The target was the HicB-like antitoxin domain-containing protein of a bacterial toxin-antitoxin system.

Target sequence (residues cited without a prefix): MSLQDYTTVIRPDDNGTYVAYIPAITGCHAWGQTPDEARAELINVFAMIQEEYAEKGLPMPHDVELVIANAS

Starting antibody Fv (heavy chain H: and light chain L:, each numbered sequentially): VH: EVQLVESGGGLVQPGGSLRLSCAASGFTFRGYGMHWVRQAPGKGLEWVAEFDGDDGNTYYADSVKGRFTISADTSKNTAYLQMNSLRAEDTAVYYCARNRSRSSPYYPNRSMGYWGQGTLVTVSS VL: DIQMTQSPSSLSASVGDRVTITCRASQSVRRLLAWYQQKPGKAPKLLIYSASTLQSGVPSRFSGSRSGTDFTLTISSLQPEDFATYYCQQGYSDVVTFGQGTKVEIK

The predicted pose of the binder on its target:
């Protein structure tokens, strides 16, 4: 499983920074001063998670289905 | 801008004690790991201790365990290194350093992106 | 403790040379390896983190790579400001360790 196989969410945080995370993987999150920085940090966190799963011989979680509440 | 300023170094006799301070500015301590790294004259870098800003856990090199205590006061944005039972081999410049990014509870992030200028500790008879 | 063994201990090079420094971990450190540059009288400066990711503000002539427990720092075309001592550092185990350093000198 690669990063492109997962839904990534990037949003403003309370303190003027940005958080990027993968809903399918608990604890897979990172911060940055800009959305691009948060995404770049997430790449490093994800690579660590991939290596952990590979070392333990565990399959990575499947992605979640993102359901967007309509604002109509 | 992130800045780290060490203080408290000086000359001390073997068996003595010193307390080093690392005053931080430009960021809030919460979530960041803080380290002390020392360098004896003409020698390489030696990691000494870490305070984990997420959970408050501390880690020490074997050479200082039981003699040194790292701590932090988040209200003053300051980290400390209490050094007891000092020995001649503790003579070094002591740097404080911060992890380049916030620690994730899931994965350690211990690349040290920000460093102070260092404070000299000399342990001599 | 995880030992980090750098080689060479020192090297001489000319401006424009390609310089390669290696670091071997005594056991797996995953990708949790950083490279630092230090000039005399100055604090270390982070160059590379996560084995191969360039720190912001570091020139692109610096690169890092990993093969298992062997790590490499490469300077593609050495510049006058690159004469310094370089250290690797693992951050995987509870006890953080540095390599012994590699001094890069002018030929």
């Amino acid at each position: 499983m690669s990063l492109q196989d997962y839904t990534t969410v990037i949003r403003p945080d309370d303190n003027g920074t940005y958080v990027a995370y993968i809903p399918a993987i608990t604890g897979c999150h990172a911060w940055g001063q800009t959305p691009d920085e948060a995404r770049a940090e997430l790449i490093n966190v994800f690579a660590m998670i991939q290596e952990e799963y590979a070392e333990k011989g565990l399959p990575m979680p499947h992605d979640v289905e993102l359901v967007i509440a309509n604002a109509s | 801008e992130v800045q780290l300023v060490e203080s408290g170094g000086g000359l001390v006799q073997p068996g003595g004690s010193l307390r080093l301070s690392c005053a931080a500015s430009g960021f809030t301590f919460r979530g960041y790991g803080m380290h002390w790294v020392r360098q004896a004259p003409g020698k390489g870098l030696e990691w000494v201790a870490e305070f984990d800003g997420d959970d408050g856990n501390t880690y020490y090199a074997d050479s200082v365990k039981g003699r040194f205590t790292i701590s932090a006061d988040t209200s003053k944005n300051t980290a400390y290194l209490q050094m007891n039972s000092l020995r001649a081999e503790d003579t070094a410049v002591y740097y404080c350093a911060r992890n380049r990014s916030r620690s994730s509870p899931y994965y350690p992030n211990r690349s040290m992106g920000y460093w102070g200028q260092g404070t000299l500790v000399t342990v001599s008879s | 403790d995880i030992q980090m063994t750098q080689s060479p201990s020192s090297l001489s090079a000319s401006v424009g040379d390609r310089v390669t420094i290696t670091c071997r971990a005594s056991q797996s450190v995953r990708r949790l390896l950083a490279w630092y540059q230090q000039k005399p009288g100055k604090a270390p400066k982070l160059l590379i983190y996560s084995a191969s990711t360039l720190q912001s503000g570091v020139p692109s002539r610096f690169s890092g790579s990993r093969s298992g427990t062997d790590f490499t720092l490469t300077i593609s075309s050495l510049q006058p400001e690159d004469f310094a001592t370089y250290y690797c550092q693992q951050g995987y185990s509870d006890v953080v360790t540095f390599g012994q350093g590699t001094k890069v000198e002018i030929k």

All structures and binding effects described here were predicted by computation, not measured in the laboratory.

## Step 1: H:Asp54Glu

Predicted affinity following H:Asp54Glu was maintained relative to the starting design, which remained the working design. Neither the aspartate nor the longer glutamate made steady contact with the target from this CDR-H2 position, although H:Pro105 newly packed against target Gly27.

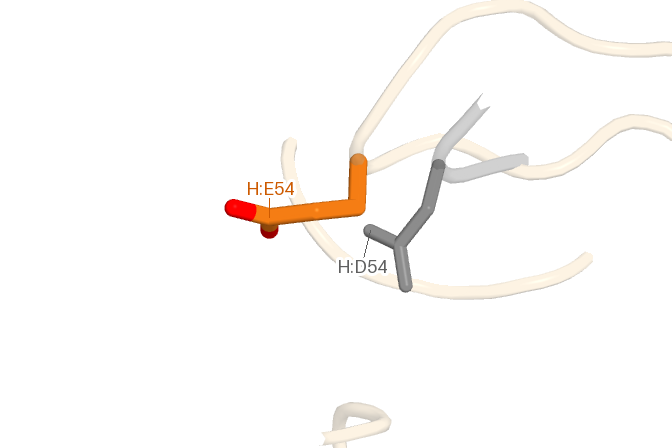
H:Asp54Glu, with no target residue near enough to draw; close-ups show old side chains in gray, new ones in orange and target residues in blue. The close-ups each come from a single predicted structure, whose polar contacts are dashed; the discussion ignores those that don't recur across predictions.

## Step 2: H:Tyr107Arg and L:Tyr49Ile

Together, H:Tyr107Arg and L:Tyr49Ile compromised predicted affinity and were discarded. H:Tyr107 in CDR-H3 had rested on the target's helical Val45 and Met48, while framework L:Tyr49 only grazed Glu41 and Asn44. The variant could not be placed reliably on the target. Arginine plausibly suited the nonpolar patch poorly, but either mutation could have been responsible.

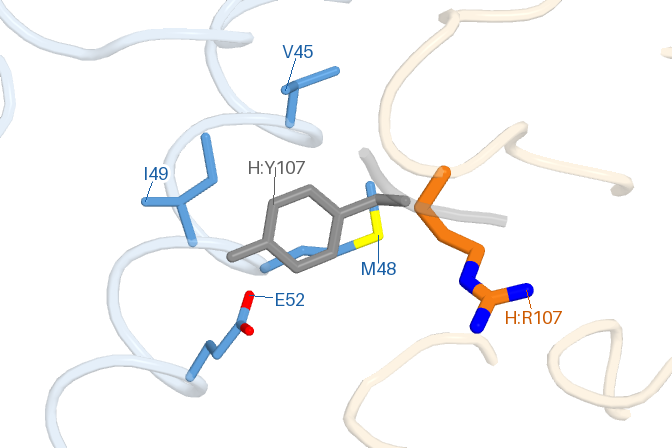
H:Tyr107Arg with target Val45, Met48, Ile49 and Glu52.

## Step 3: L:Arg31Leu

L:Arg31Leu gave a binder predicted to be tighter, and this became the working design. The CDR-L1 arginine had packed against Ala47 and formed a salt bridge with Glu51. Leucine gave up the bridge but covered both Ala47 and Met48, suggesting that nonpolar fit mattered more here than charge. In CDR-H3, H:Ser104 gained a hydrogen bond to the His29 backbone, and H:Pro105 settled against Gly27.

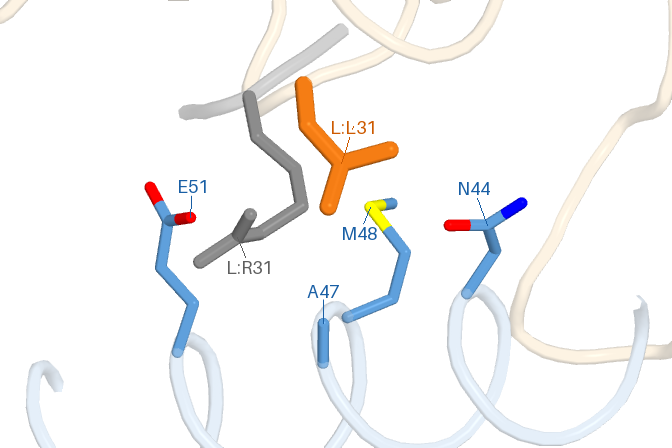
L:Arg31Leu with target Asn44, Ala47, Met48 and Glu51.

## Step 4: H:Tyr32His

Computed affinity after H:Tyr32His stayed near that of the working design, and the tyrosine was retained. It had only brushed Gln33 from CDR-H1, and histidine made no steady contact, so there was apparently little to lose.

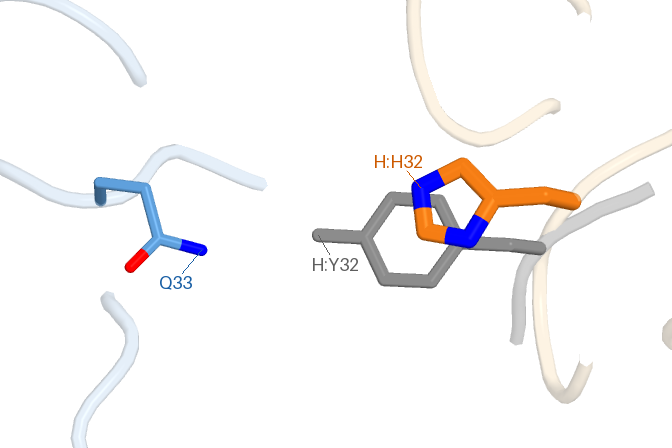
H:Tyr32His with target Gln33.

## Step 5: H:Tyr107Gly

The H:Tyr107Gly mutation weakened predicted binding and was rejected. The ring had lain against Asn44 and Val45, whereas glycine, lacking a side chain, held no steady contact. New salt bridges from H:Arg100 to Glu37 and from H:Arg102 to Asp13 and Asp14 evidently did not make up for the lost packing.

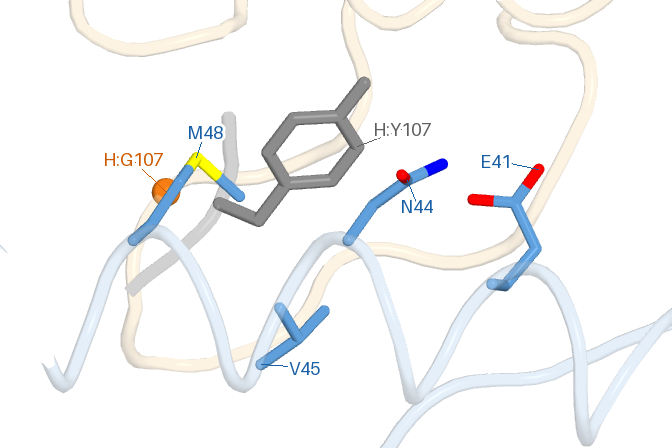
H:Tyr107Gly with target Glu41, Asn44, Val45 and Met48.

## Step 6: H:Pro105Tyr and L:Leu31Arg

With H:Pro105Tyr and L:Leu31Arg, the binder was predicted to be looser, and neither was kept. Proline had fitted against Gly27 and His29, but tyrosine scarcely reached His29. L:Arg31 preserved the contacts with Ala47 and Met48. H:Arg102 gained a bridge to Asp13, while H:Ser104 lost its backbone hydrogen bond. Proline's rigidity may have shaped the loop, although this pair could not establish that.

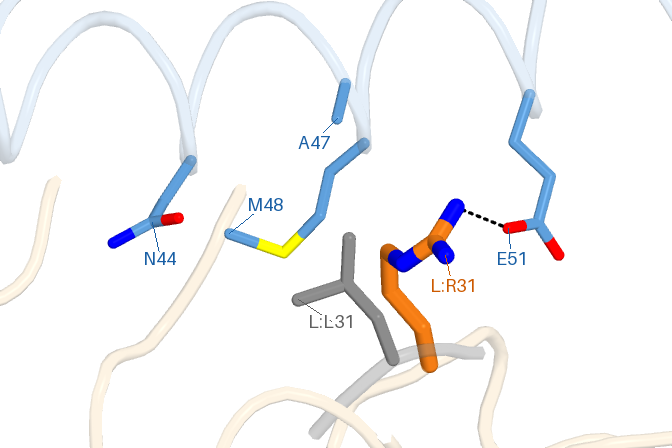
L:Leu31Arg with target Asn44, Ala47, Met48 and Glu51.

## Step 7: H:Ser104Val

Predicted affinity decreased following H:Ser104Val, so serine stayed. Valine packed against His29 and Trp31 but no longer hydrogen-bonded to the His29 backbone, and H:Pro105 came away from Gly27. A small polar residue seemed to suit this target strand better than added nonpolar bulk.

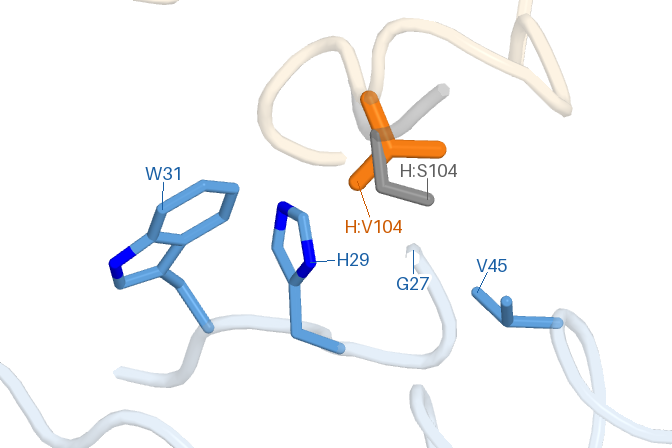
H:Ser104Val with target Gly27, His29, Trp31 and Val45.

## Step 8: H:Asn109Pro and L:Arg30Ser

The combination of H:Asn109Pro and L:Arg30Ser severely compromised predicted affinity and was dropped. H:Asn109 had lain at the margin of Glu41, whereas L:Arg30 had packed against Met48 and Glu51 and bridged to Glu55. No dependable binding geometry emerged. Serine lacked arginine's reach and charge, and proline may have distorted CDR-H3, but their effects were not separable.

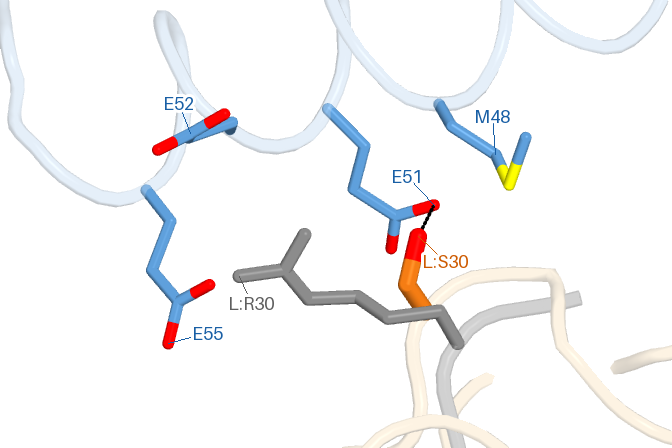
L:Arg30Ser with target Met48, Glu51, Glu52 and Glu55.

## Step 9: L:Arg30Lys and L:Val95Thr

L:Arg30Lys with L:Val95Thr yielded a binder expected to be tighter, and both entered the working design. Lysine kept arginine's contacts and added a salt bridge to Glu52, its flexible chain placing a positive charge between two helical glutamates. L:95 in CDR-L3 made no steady contact as either residue. The extra bridge was a plausible explanation, though neither mutation was tested alone.

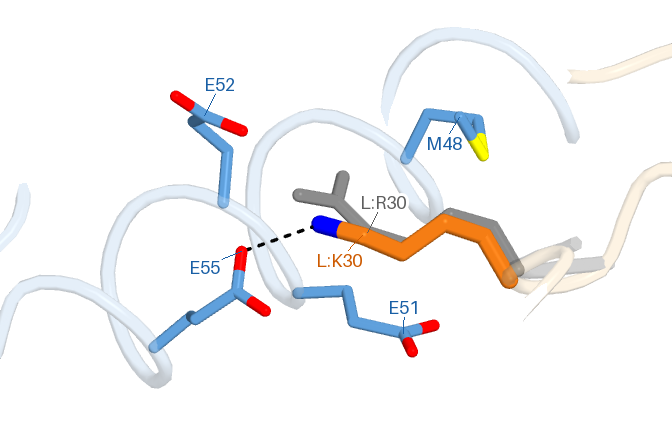
L:Arg30Lys with target Met48, Glu51, Glu52 and Glu55.

## Step 10: H:Tyr107Gly and L:Lys30Arg

Modelled affinity fell sharply following H:Tyr107Gly and L:Lys30Arg, and the working design stood. Glycine forfeited the packing against Asn44, Val45 and Met48. Arginine bridged to Glu51 and Glu55 but not Glu52, and L:Leu31 lost Ala47. The glycine had been unfavorable alone in step 5, and the arginine may have compounded the loss.

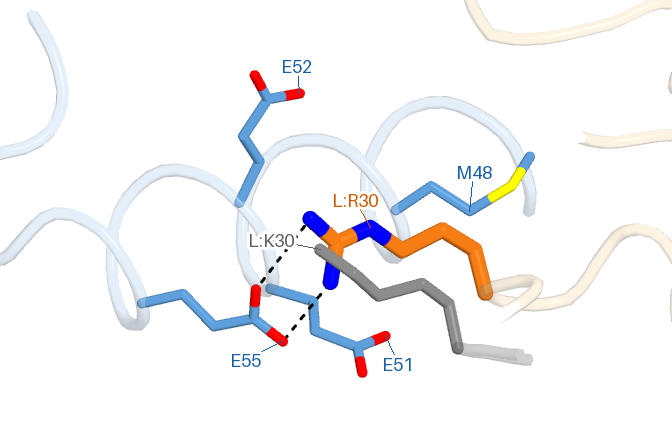
L:Lys30Arg with target Met48, Glu51, Glu52 and Glu55.

## Step 11: H:Tyr106Arg and L:Leu31Ser

The H:Tyr106Arg and L:Leu31Ser mutations reduced predicted affinity and were set aside. Tyrosine had packed against Gly27, Ile49 and Glu52. Arginine kept the first two contacts, bridged to Glu52 and hydrogen-bonded to the Thr26 backbone, while the small L:Ser31 retained Met48 but lost Ala47. Nearby, H:Ser104 shifted, H:Pro105 left Gly27 and H:Tyr107 left Asn44. Once more, added polar contacts apparently failed to offset poorer packing.

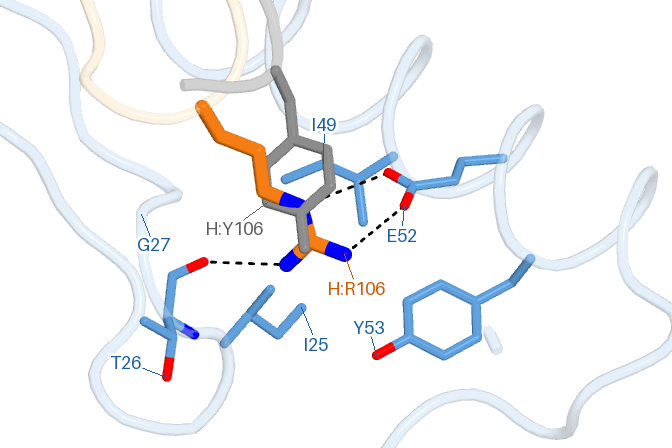
H:Tyr106Arg with target Thr26, Gly27, Ile49 and Glu52.

## Step 12: H:Arg102Met and L:Leu32Met

H:Arg102Met with L:Leu32Met gave a binder predicted to be much looser, and both were rejected. H:Met102 still touched Trp31 and added Thr17 and Gly32, but could not form arginine's bridge to Asp13. L:32 packed against Met48 either way. Hydrogen bonds appeared at Glu37 and Glu41, yet H:Ser104 lost His29 and H:Pro105 lost Gly27. The pair may have shifted CDR-H3 out of place.

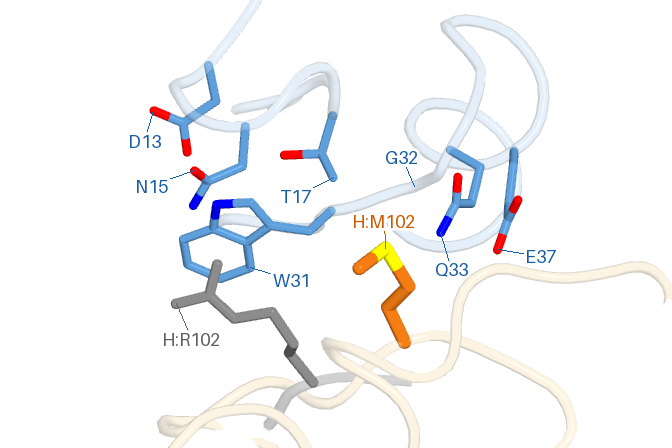
H:Arg102Met with target Asp13, Thr17, Trp31 and Gly32.

## Step 13: H:Ser103Gly and H:Tyr106Leu

Predicted affinity declined after H:Ser103Gly and H:Tyr106Leu, so neither was adopted. H:103 met the Trp31 strand only lightly as either residue. Leucine retained Gly27 and Ile49 but missed Glu52, while H:Ser104 lost its packing on His29 and H:Tyr107 left Asn44 and Val45. A smaller side chain, a more flexible backbone or both could have unsettled the loop.

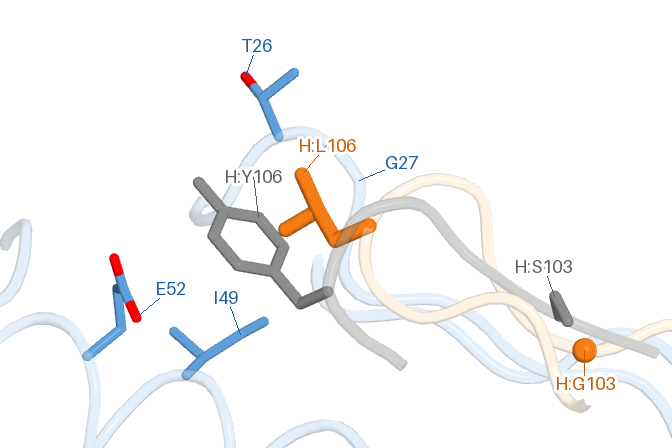
H:Tyr106Leu and H:Ser103Gly with target Thr26, Gly27, Ile49 and Glu52.

## Step 14: L:Leu31Arg

On its own, the L:Leu31Arg mutation compromised predicted affinity, and leucine remained. Arginine touched Ala47 and Met48 and restored the Glu51 bridge, but H:Ser104 lost its hydrogen bond to His29 and L:Ser50 lost contact with Asn44. Mirroring step 3, this suggested that compact leucine let the rest of the interface seat better.

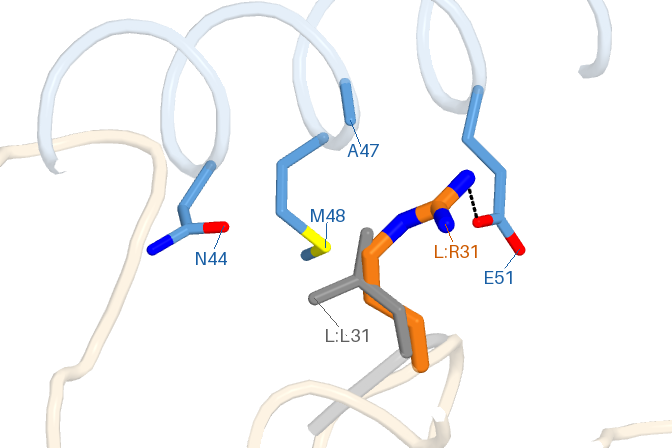
L:Leu31Arg with target Asn44, Ala47, Met48 and Glu51.

## Step 15: H:Gly31Asp and H:Gly33Ala

With H:Gly31Asp and H:Gly33Ala, the binder was predicted to be tighter, and both were carried forward. Neither CDR-H1 glycine had made steady contact. Aspartate only skimmed Asn15 and alanine added no contact, so the interface did not explain the gain. Replacing glycines may have stiffened the loop.

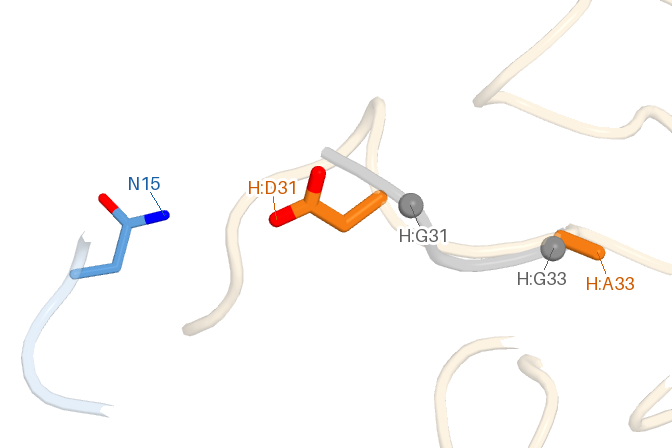
H:Gly31Asp and H:Gly33Ala with target Asn15.

## Step 16: L:Ser50Arg

Computed affinity dropped steeply following L:Ser50Arg, which was discarded. The CDR-L2 serine had packed against Asn44. Arginine kept that contact and bridged to Glu41, but H:Tyr106 lost Glu52, L:Lys30 lost Glu51 and L:Leu31 lost Ala47. Its bulk probably displaced the binder from the target helix.

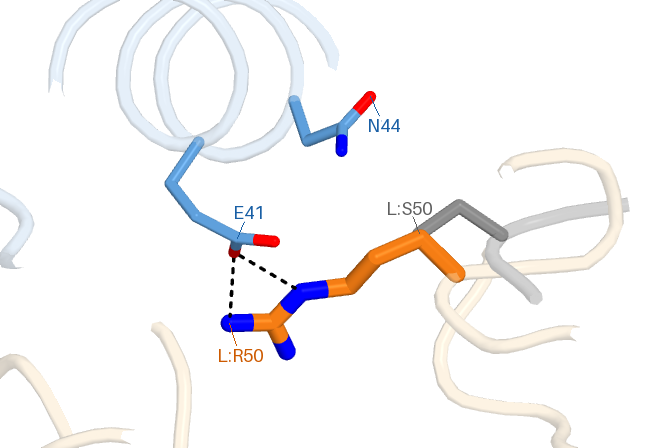
L:Ser50Arg with target Glu41 and Asn44.

## Step 17: H:Asn99Thr and L:Ser52Asp

The H:Asn99Thr and L:Ser52Asp mutations greatly weakened predicted binding and were not retained. Neither position, in CDR-H3 and CDR-L2 respectively, contacted the target steadily before or after. However, H:Asp31, H:Tyr32 and H:Arg100 engaged Trp31 in place of H:Arg102, while H:Pro105 lost Gly27 and H:Tyr107 lost Asn44. The effect appeared indirect, perhaps through altered loop shape or repulsion from the acidic target surface.

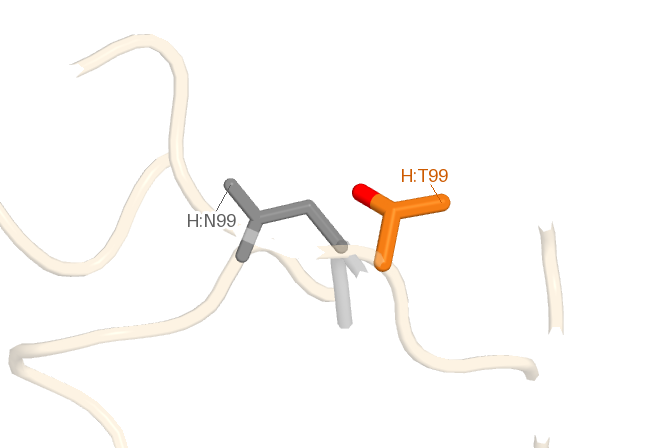
H:Asn99Thr, with no target residue near enough to draw.

## Step 18: H:Ser104Phe and H:Tyr106Val

H:Ser104Phe with H:Tyr106Val left the binder looser in the prediction, and the working design was unchanged. Phenylalanine lay against Ala30 and Trp31 but gave up the His29 hydrogen bond, as valine had in step 7. The short H:Val106 kept only Ile49, losing Gly27 and Glu52. Both changes plausibly contributed.

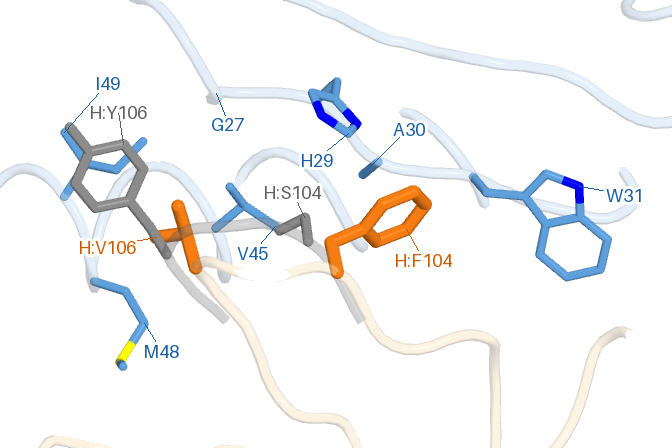
H:Tyr106Val and H:Ser104Phe with target Gly27, His29, Ala30, Trp31 and Ile49.

## The final design and the target's preferences

The best design was that of step 15, carrying H:Gly31Asp, H:Gly33Ala, L:Arg30Lys, L:Arg31Leu and L:Val95Thr. It was predicted to bind far better than the starting design, with moderate confidence in the modelled interface.

Final sequence: VH: EVQLVESGGGLVQPGGSLRLSCAASGFTFRDYAMHWVRQAPGKGLEWVAEFDGDDGNTYYADSVKGRFTISADTSKNTAYLQMNSLRAEDTAVYYCARNRSRSSPYYPNRSMGYWGQGTLVTVSS VL: DIQMTQSPSSLSASVGDRVTITCRASQSVKLLLAWYQQKPGKAPKLLIYSASTLQSGVPSRFSGSRSGTDFTLTISSLQPEDFATYYCQQGYSDTVTFGQGTKVEIK

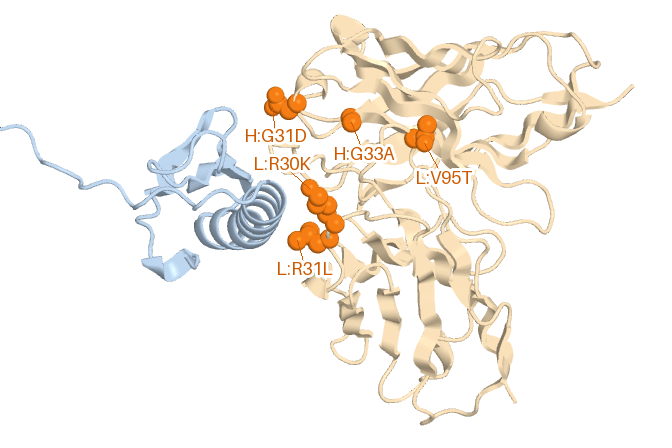
The whole final complex, with the target pale blue, the binder pale orange and side chains that differ from the start as orange spheres.

The predictions favored close packing on the target helix around Val45, Ala47, Met48 and Ile49, supplied by tyrosines at H:106 and H:107 and leucines at L:31 and L:32. Beside the helix, they favored a small hydrogen-bonding serine at H:104 for the His29 backbone, accompanied by H:Pro105 against Gly27 and H:Arg102 against Trp31. At Asn44, the compact L:Ser50 was preferred to arginine, and L:Thr53 provided a hydrogen bond.

Positive charge sat around this core, with L:Lys30 meeting Glu52 and Glu55, L:Arg66 meeting Glu51 and H:Arg100 meeting Glu41. An acidic surface did not make every salt bridge useful, however. The predictions argued against arginine at L:31 or L:50, nonpolar replacements at H:104 and removal of the H:107 ring. Less directly, through paired mutations, they also disfavored replacing H:Tyr106.